# Shaping a nanobody against RelE

The target is RelE, the toxin of a bacterial addiction module.

Target sequence: MTGEFTIEYVELPNGRTPAREFVDSLDDKAAARIDAFIDRLRIYGNRMQGKFVKKLTEDIFELRVKQFDRVFRVLFFYQPGMLVVITSGFQKKTEQTPPGEITRAEQLRKLWVKYRNRYTGSQKERESILKELDL

The site centres on a helix running from Pro99 to Leu111, bordered by loops around Pro13, Thr57 and Gln96. The binder is a nanobody, numbered sequentially rather than by an antibody scheme.

Starting nanobody: QWQLVESGGGLVQAGGSLRLSCTASGFTVSDYAVGWYRQTAGNEREWVAFIFSSGSIIYADSVKGRFTISRDNAKNTVYLQMNSLKPEDTAVYYCATFVLEGDKFKDYWGQGTPVTVSS

Co-folded model of the target and the binder:
């Protein structure tokens, strides 16, 4: 086994998880389909076929999910050690991914990187670190 | 305080060119995504072009090949070079950035600079 990727989700300072909130806001069929595509991303990572993954910026990629006439996008970035970190998701209403969604993903990535360097998993410690970093 | 100030708008004939400037204070433009929106009367603001901290750039399909976004880090300024202008490009142009502050995303906008393209 060449190894599978680990999937992480970015958490806000208050513990909210934007990508999970997005998926949880959808009906069961859409949520299940998005979860299935995230599972494919866990298995294949950067080997996933290009029709399902698009690079948006240097660091941010989008996972492309369709369910009937609805189009969904899940934004994520890679990290060393076969890690995929999911920042956010949205329903796409235009042909091009809005820069606001890309910007949000980049800011969530920066937050995650700061957390990774200092966070040990305790919620109280996480809150203390975020205050220290002025986040 | 974070501020964005646009300049360079005006009246131009179709086929002409204008260069818009967006100067930031309170933050370093190369650390954030900064870009341009435009708004016509009665409509929502629509994005035009963005440059990301990495240097990656995106353009709306309606302006690809005609508009160029760039960044001058020494002047803390983002530019929008608008060529081959069309009457449909008539709008108020806004510079914008979006930042995560604590657990909320906050929008920062300039005051806008009007652009009129006459036929």
């Amino acid at each position: 086994m060449t190894g599978e990727f680990t999937i992480e989700y970015v958490e806000l300072p208050n513990g909210r998880t934007p990508a999970r909130e997005f998926v949880d806001s959808l009906d069961d069929k859409a949520a299940a389909r998005i979860d299935a595509f995230i599972d494919r991303l866990r298995i294949y990572g950067n080997r996933m076929q290009g029709k399902f993954v698009k690079k948006l910026t240097e660091d941010i990629f989008e996972l492309r999910v369709k369910q009937f006439d609805r189009v969904f996008r899940v934004l994520f970035f890679y990290q060393p050690g076969m890690l995929v970190v999911i920042t956010s998701g949205f329903q796409k209403k235009t042909e091009q991914t809005p820069p606001g969604e890309i910007t949000r993903a980049e800011q969530l990535r920066k937050l995650w990187v700061k957390y990774r360097n200092r966070y040990t998993g305790s919620q109280k410690e996480r809150e203390s670190i975020l205050k220290e970093l002025d986040l | 305080q974070w501020q964005l100030v646009e300049s360079g708008g005006g009246l131009v004939q179709a086929g002409g060119s204008l260069r818009l400037s967006c100067t930031a204070s309170g933050f370093t433009v190369s650390d954030y995504a900064v870009g341009w929106y435009r708004q016509t009367a009665g409509n929502e603001r629509e994005w035009v072009a963005f440059i990301f901290s990495s240097g990656s750039i995106i353009y709306a399909d309606s302006v690809k090949g005609r508009f160029t976004i760039s960044r001058d880090n020494a002047k803390n300024t983002v530019y929008l070079q608008m060529n081959s202008l069309k009457p449909e490009d008539t709008a108020v142009y806004y510079c914008a950035t979006f930042v995560l502050e604590g657990d909320k995303f906050k929008d920062y906008w300039g005051q806008g600079t009007p652009v009129t393209v006459s036929s």

Every structure and outcome here is computed; nothing has been measured. Each variant alters the baseline, the best nanobody so far, and its substitutions are kept only if it does better.

## CDR2 and CDR3 along the helix

Problem: Does F52L favour or disfavour binding?

Solution: It is predicted to disfavour binding strongly. In CDR2, Phe52 rests against the target's Thr57, Ile102 and Glu106. Leucine is also hydrophobic, but probably lacks the broad ring needed to span loop and helix.

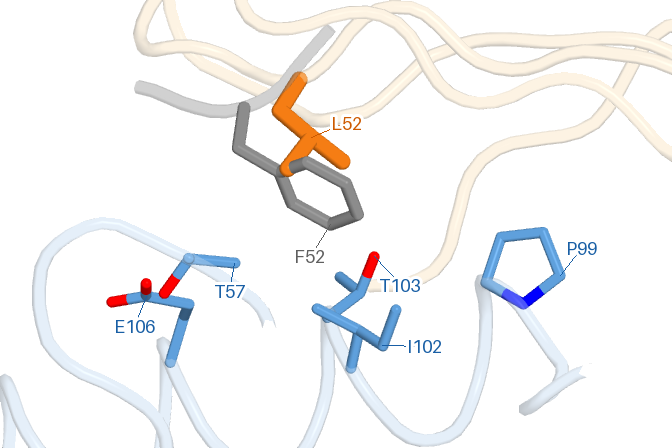
F52L, old side chain gray and new orange, with target Thr57, Ile102 and Glu106 in blue. Only one of the repeated predictions is pictured each time, with dashes for its possible hydrogen bonds; the description keeps to bonds found in a majority of the models.

Problem: How would binding shift with S56Y, V99Y and L100N?

Solution: It is expected to weaken sharply. The binder's Ser56 hydrogen-bonds to the backbone of target Glu58, Val99 grazes target Gln107, and Leu100 meets target Leu12 and Leu111. Polar asparagine seems ill suited to those leucines, though either tyrosine could also be responsible.

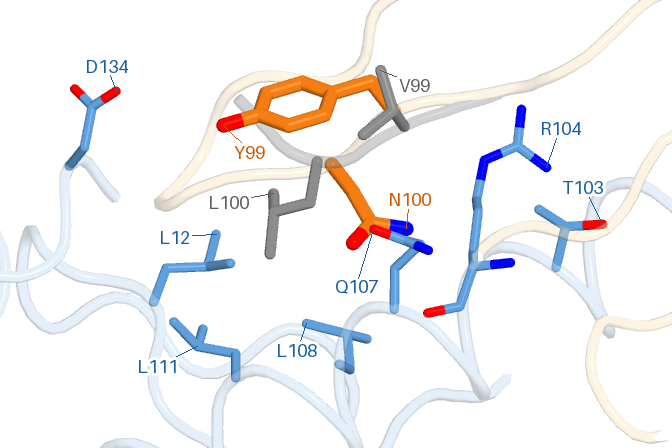
L100N and V99Y, laid onto the baseline pose, near target Leu12, Gln107 and Leu111.

Problem: Is binding lost with L100V?

Solution: Yes, predicted binding declines steeply. Leu100 of CDR3 lies against target Leu12 and Leu111 while its backbone hydrogen-bonds to Gln107. Valine, one carbon shorter, may not reach that hydrophobic patch.

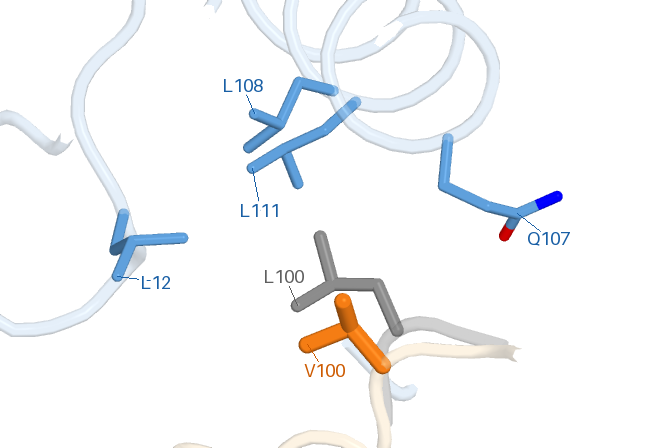
L100V on the baseline pose, with target Leu12, Gln107 and Leu111.

Problem: How does a variant with V29F and F52Y compare with the baseline?

Solution: It is modelled to bind far more weakly. Val29 of CDR1 has no steady target contact, while tyrosine adds a hydroxyl to the ring lying on target Thr57, Ile102 and Glu106. The two effects cannot be separated here.

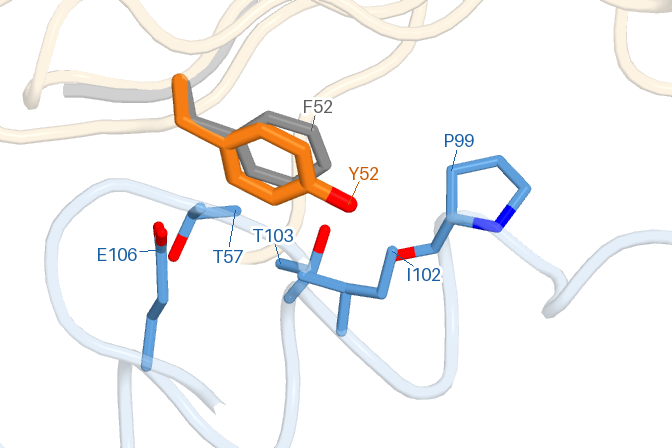
F52Y on the baseline pose, with target Thr57, Ile102 and Glu106.

## CDR1 and the CDR2 edge

Problem: Would the D31P variant outcompete the baseline?

Solution: No, it is predicted to lose badly. Asp31 of CDR1 hydrogen-bonds to target Lys110 through its backbone. Proline restricts backbone geometry and may bend the loop away from that bond.

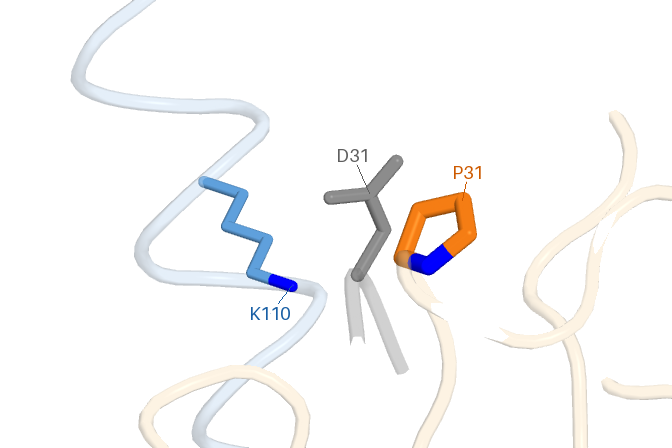
D31P beside target Lys110.

Problem: Does S56T favour or disfavour binding?

Solution: It favours predicted binding and joins the baseline. Thr56 of CDR2 keeps serine's contact with target Thr57 but gives up the hydrogen bond to the Glu58 backbone. The added methyl may improve the fit or steady the loop, although the contacts alone do not explain the gain.

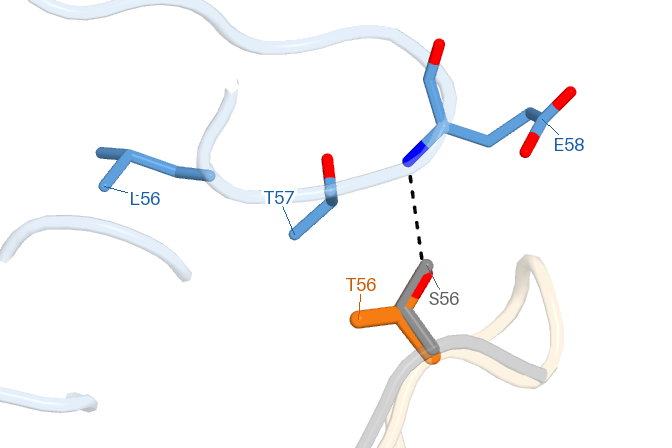
S56T beside target Leu56, Thr57 and Glu58.

Problem: How would binding shift with F52Y alone?

Solution: It is predicted to weaken greatly. The binder's Phe52 now touches target Pro99 as well as Thr57, Ile102 and Glu106. An enclosed hydroxyl needs room and a hydrogen-bond partner, which this baseline may not offer in a suitable geometry.

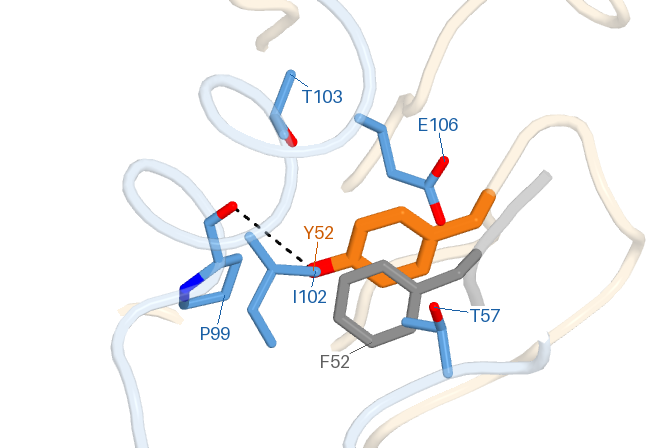
F52Y among target Thr57, Pro99, Ile102 and Glu106.

Problem: Is binding lost with T56Q?

Solution: Yes, modelled binding falls sharply. The binder's Thr56 sits against target Thr57, and the longer, more flexible glutamine probably suits that close contact poorly.

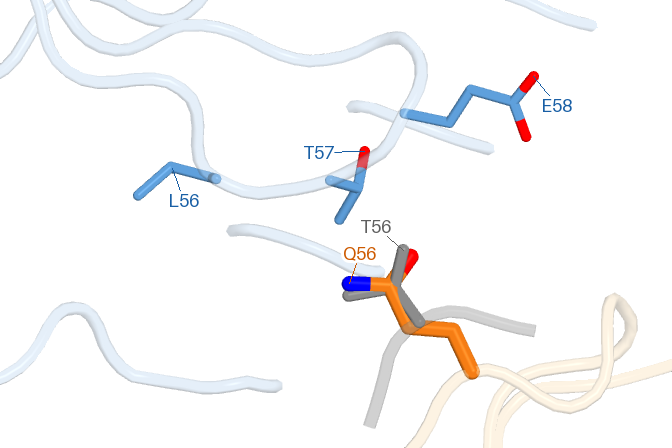
T56Q beside target Leu56, Thr57 and Glu58.

## CDR3 and the middle of the interface

Problem: How does the F105Y variant compare with the baseline?

Solution: Its computed binding is much weaker. Phe105 of CDR3 lies across target Arg104, Gln107 and Leu108. A plain ring suits the hydrocarbon portions of those side chains, where a hydroxyl may crowd them or be buried without a partner.

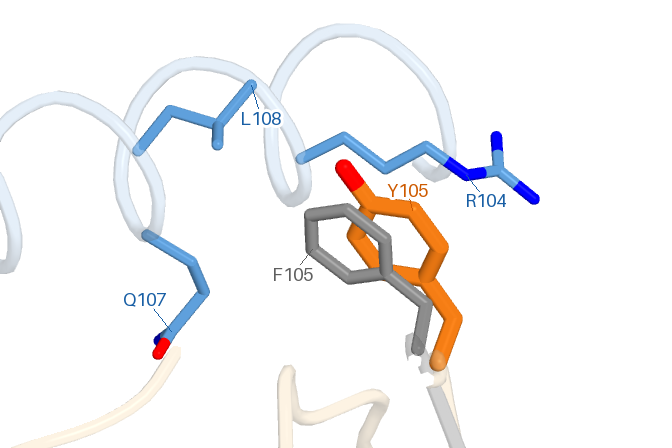
F105Y against target Arg104, Gln107 and Leu108.

Problem: Would a variant with S54A and G102D outcompete the baseline?

Solution: No, it is expected to fall far behind. The binder's Ser54 only brushes target Thr57 and Glu58, as Gly102 does target Pro13 and Leu135. Such light contacts explain little, though CDR3 may need glycine's flexibility or small size.

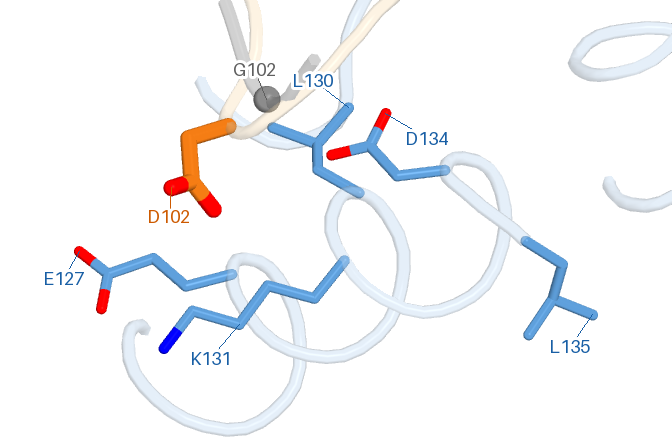
G102D near target Lys131, Asp134 and Leu135.

Problem: Do F98Y and K104V together favour or disfavour binding?

Solution: They are predicted to favour it, and both CDR3 substitutions are carried forward. Tyr98 covers target Gly100 and Thr103 just as phenylalanine does, and neither residue at binder position 104 holds a steady contact. The contacts reveal neither the cause nor which substitution matters.

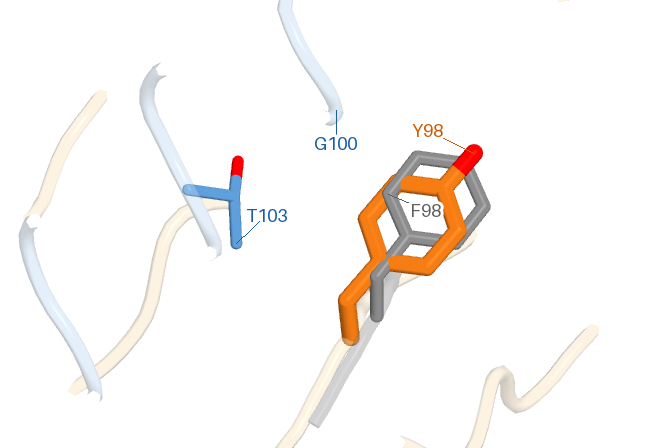
F98Y over target Gly100 and Thr103.

Problem: How would binding shift with A33V, S53N and V99A?

Solution: It weakens greatly in the prediction. The binder's Ala33 rests on target Thr103, while Ser53 skims target Glu106 and Lys110, and Val99 skims target Gln107. A larger residue in place of Ala33 might push the helix away, but that substitution is not isolated.

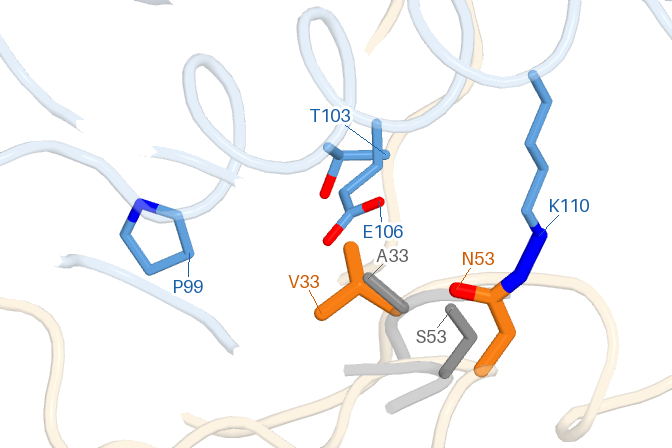
A33V and S53N near target Thr103, Glu106 and Lys110.

Problem: Is binding lost with V34I, F52Y and Y98Q?

Solution: No, predicted binding improves, and all three enter the baseline. The binder's Tyr52 keeps the ring's contacts with target Thr57, Ile102 and Glu106, adds Thr103, and trades packing against Pro99 for a hydrogen bond to its backbone. Binder Gln98 only brushes the helix, where tyrosine covers Gly100 and Thr103, and binder position 34 has no steady contact before or after.

F52Y alone fares badly on an earlier baseline, so its surroundings evidently matter. Perhaps removing the ring at binder position 98 lets the helix settle where the hydroxyl finds a partner, but no single substitution can take the credit.

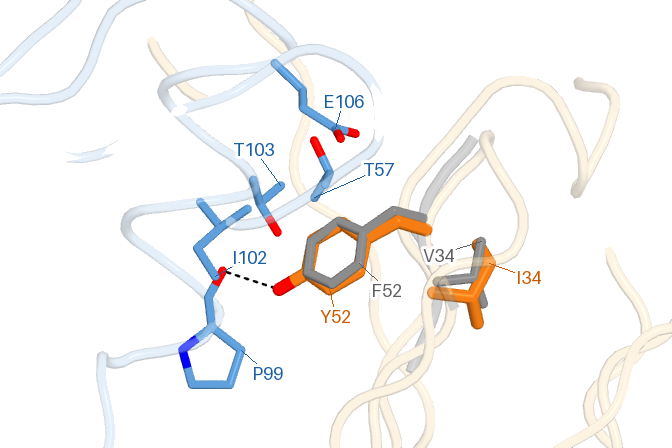
F52Y and V34I with target Thr57, Pro99, Ile102, Thr103 and Glu106.

## The flanking loops and the helix face

Problem: How does the S54T variant compare with the baseline?

Solution: It is modelled to bind about equally well, so Ser54 stays. Threonine leans on target Glu58, whereas serine only grazes Thr57 and Glu58. Closer contact at this edge of CDR2 apparently adds little.

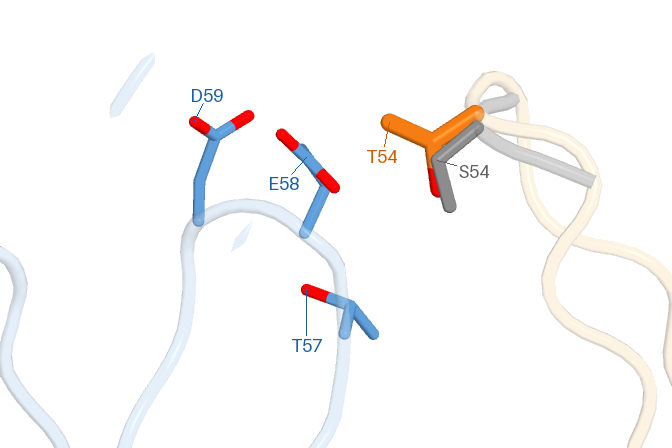
S54T beside target Thr57, Glu58 and Asp59.

Problem: Would a variant with A33Y, T56S and V99Q outcompete the baseline?

Solution: No, it is predicted to lose by a wide margin. T56S reverses an earlier gain beside target Thr57, A33Y puts a large ring where a methyl meets target Thr103, and V99Q replaces a valine now nestled against target Gln107. Any of these could contribute.

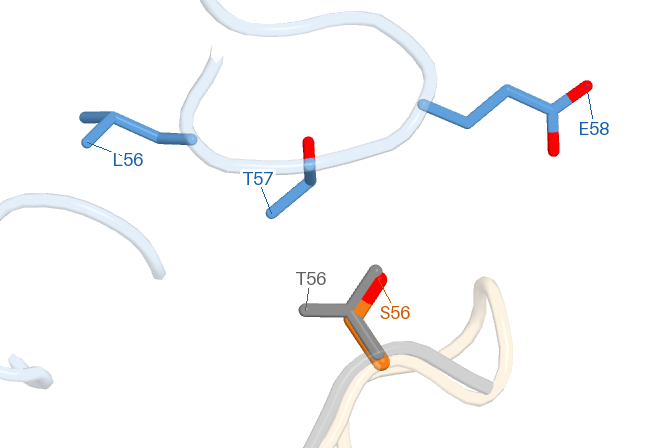
T56S on the baseline pose, with target Leu56, Thr57 and Glu58.

Problem: Do D31G, I58V and F105M favour or disfavour binding?

Solution: They heavily disfavour computed binding. Glycine may loosen the CDR1 backbone that bonds to target Lys110, and methionine lacks the flat ring that covers target Arg104, Gln107 and Leu108. The binder's Ile58 only just reaches target Ile102, but its replacement cannot be ruled out as a cause.

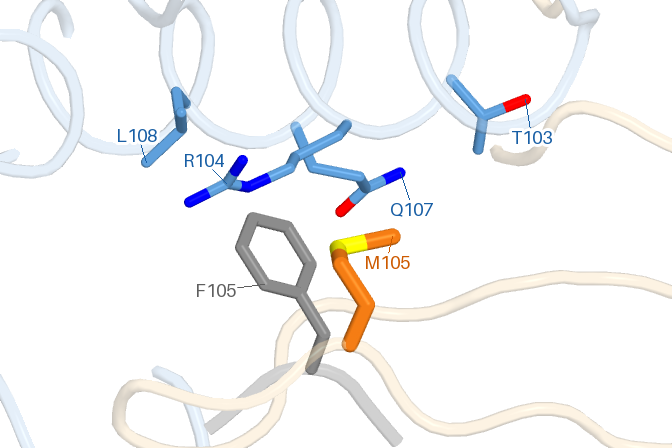
F105M against target Arg104, Gln107 and Leu108.

Problem: How would binding shift with Q98W, E101Y and D103Y?

Solution: It is expected to weaken severely. Asp103 of CDR3 fits against target Pro13 and Asn14 and hydrogen-bonds to the Asn14 backbone, a short reach that tyrosine probably cannot reproduce. Tryptophan also adds bulk beside the helix, while binder Glu101 has no steady contact to lose. The individual effects are unresolved.

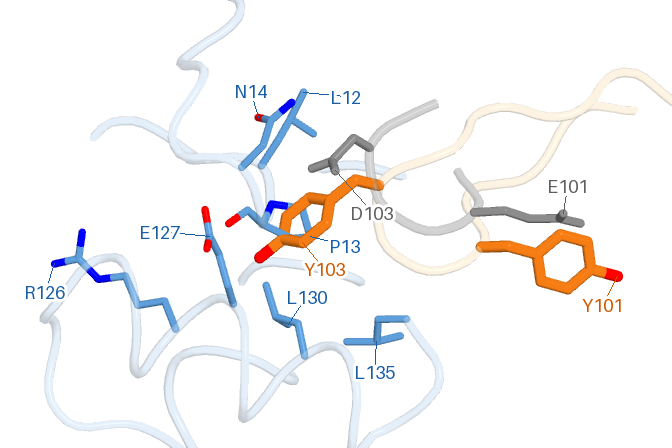
D103Y and E101Y on the baseline pose, near target Pro13, Asn14 and Leu130.

Problem: Is binding lost with Y52R, I58W and Q98R?

Solution: Yes, predicted binding drops steeply. Y52R removes the ring lying between target Thr57 and the helix, along with tyrosine's bond to the Pro99 backbone. The other substitutions enlarge side chains that only skim the helix and may crowd it, but no reliable pose emerges to check this against.

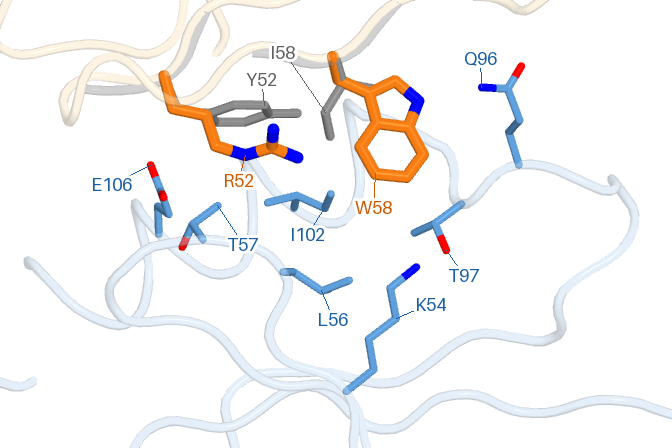
Y52R and I58W on the baseline pose, near target Thr57, Gln96, Ile102 and Glu106.

## The whole interface

The best design carries V34I, F52Y, S56T, F98Q (by way of tyrosine) and K104V. It is predicted to bind far better than the starting nanobody, with a confidently modelled interface.

Final nanobody: QWQLVESGGGLVQAGGSLRLSCTASGFTVSDYAIGWYRQTAGNEREWVAFIYSSGTIIYADSVKGRFTISRDNAKNTVYLQMNSLKPEDTAVYYCATQVLEGDVFKDYWGQGTPVTVSS

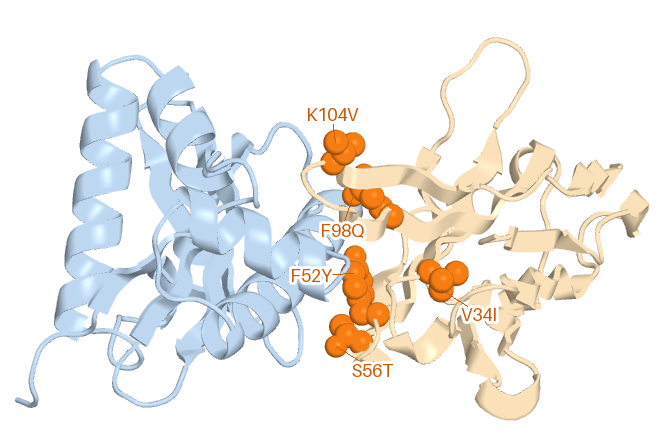
The final complex, with the target pale blue, the binder pale orange and the side chains that differ from the start as orange spheres.

The predictions favour a binder that covers the RelE helix and reaches its neighbouring loops. In CDR3, that means a full-length leucine at 100 for target Leu12 and Leu111, and phenylalanine at 105 for target Arg104, Gln107 and Leu108. In CDR2, it means a compact threonine at 56 and an aromatic ring at 52, with tyrosine favoured only in the design that also carries Ile34, Gln98 and Val104.

The modelled interface also keeps a small Ala33 against target Thr103, the Asp31 backbone bonded to target Lys110, and Asp103 bonded to the target's Asn14 backbone. The binder's Trp47, Phe50, Tyr59 and Asp61 hold target Gln96 and Pro99, although no variant tests them.

The predictions argue against proline at binder position 31, leucine at 52, glutamine at 56, valine at 100 and tyrosine at 105. Less certainly, they also disfavour extra bulk at 33. Even conservative substitutions can carry a large predicted cost here, and each needs judging alongside the rest of the binder.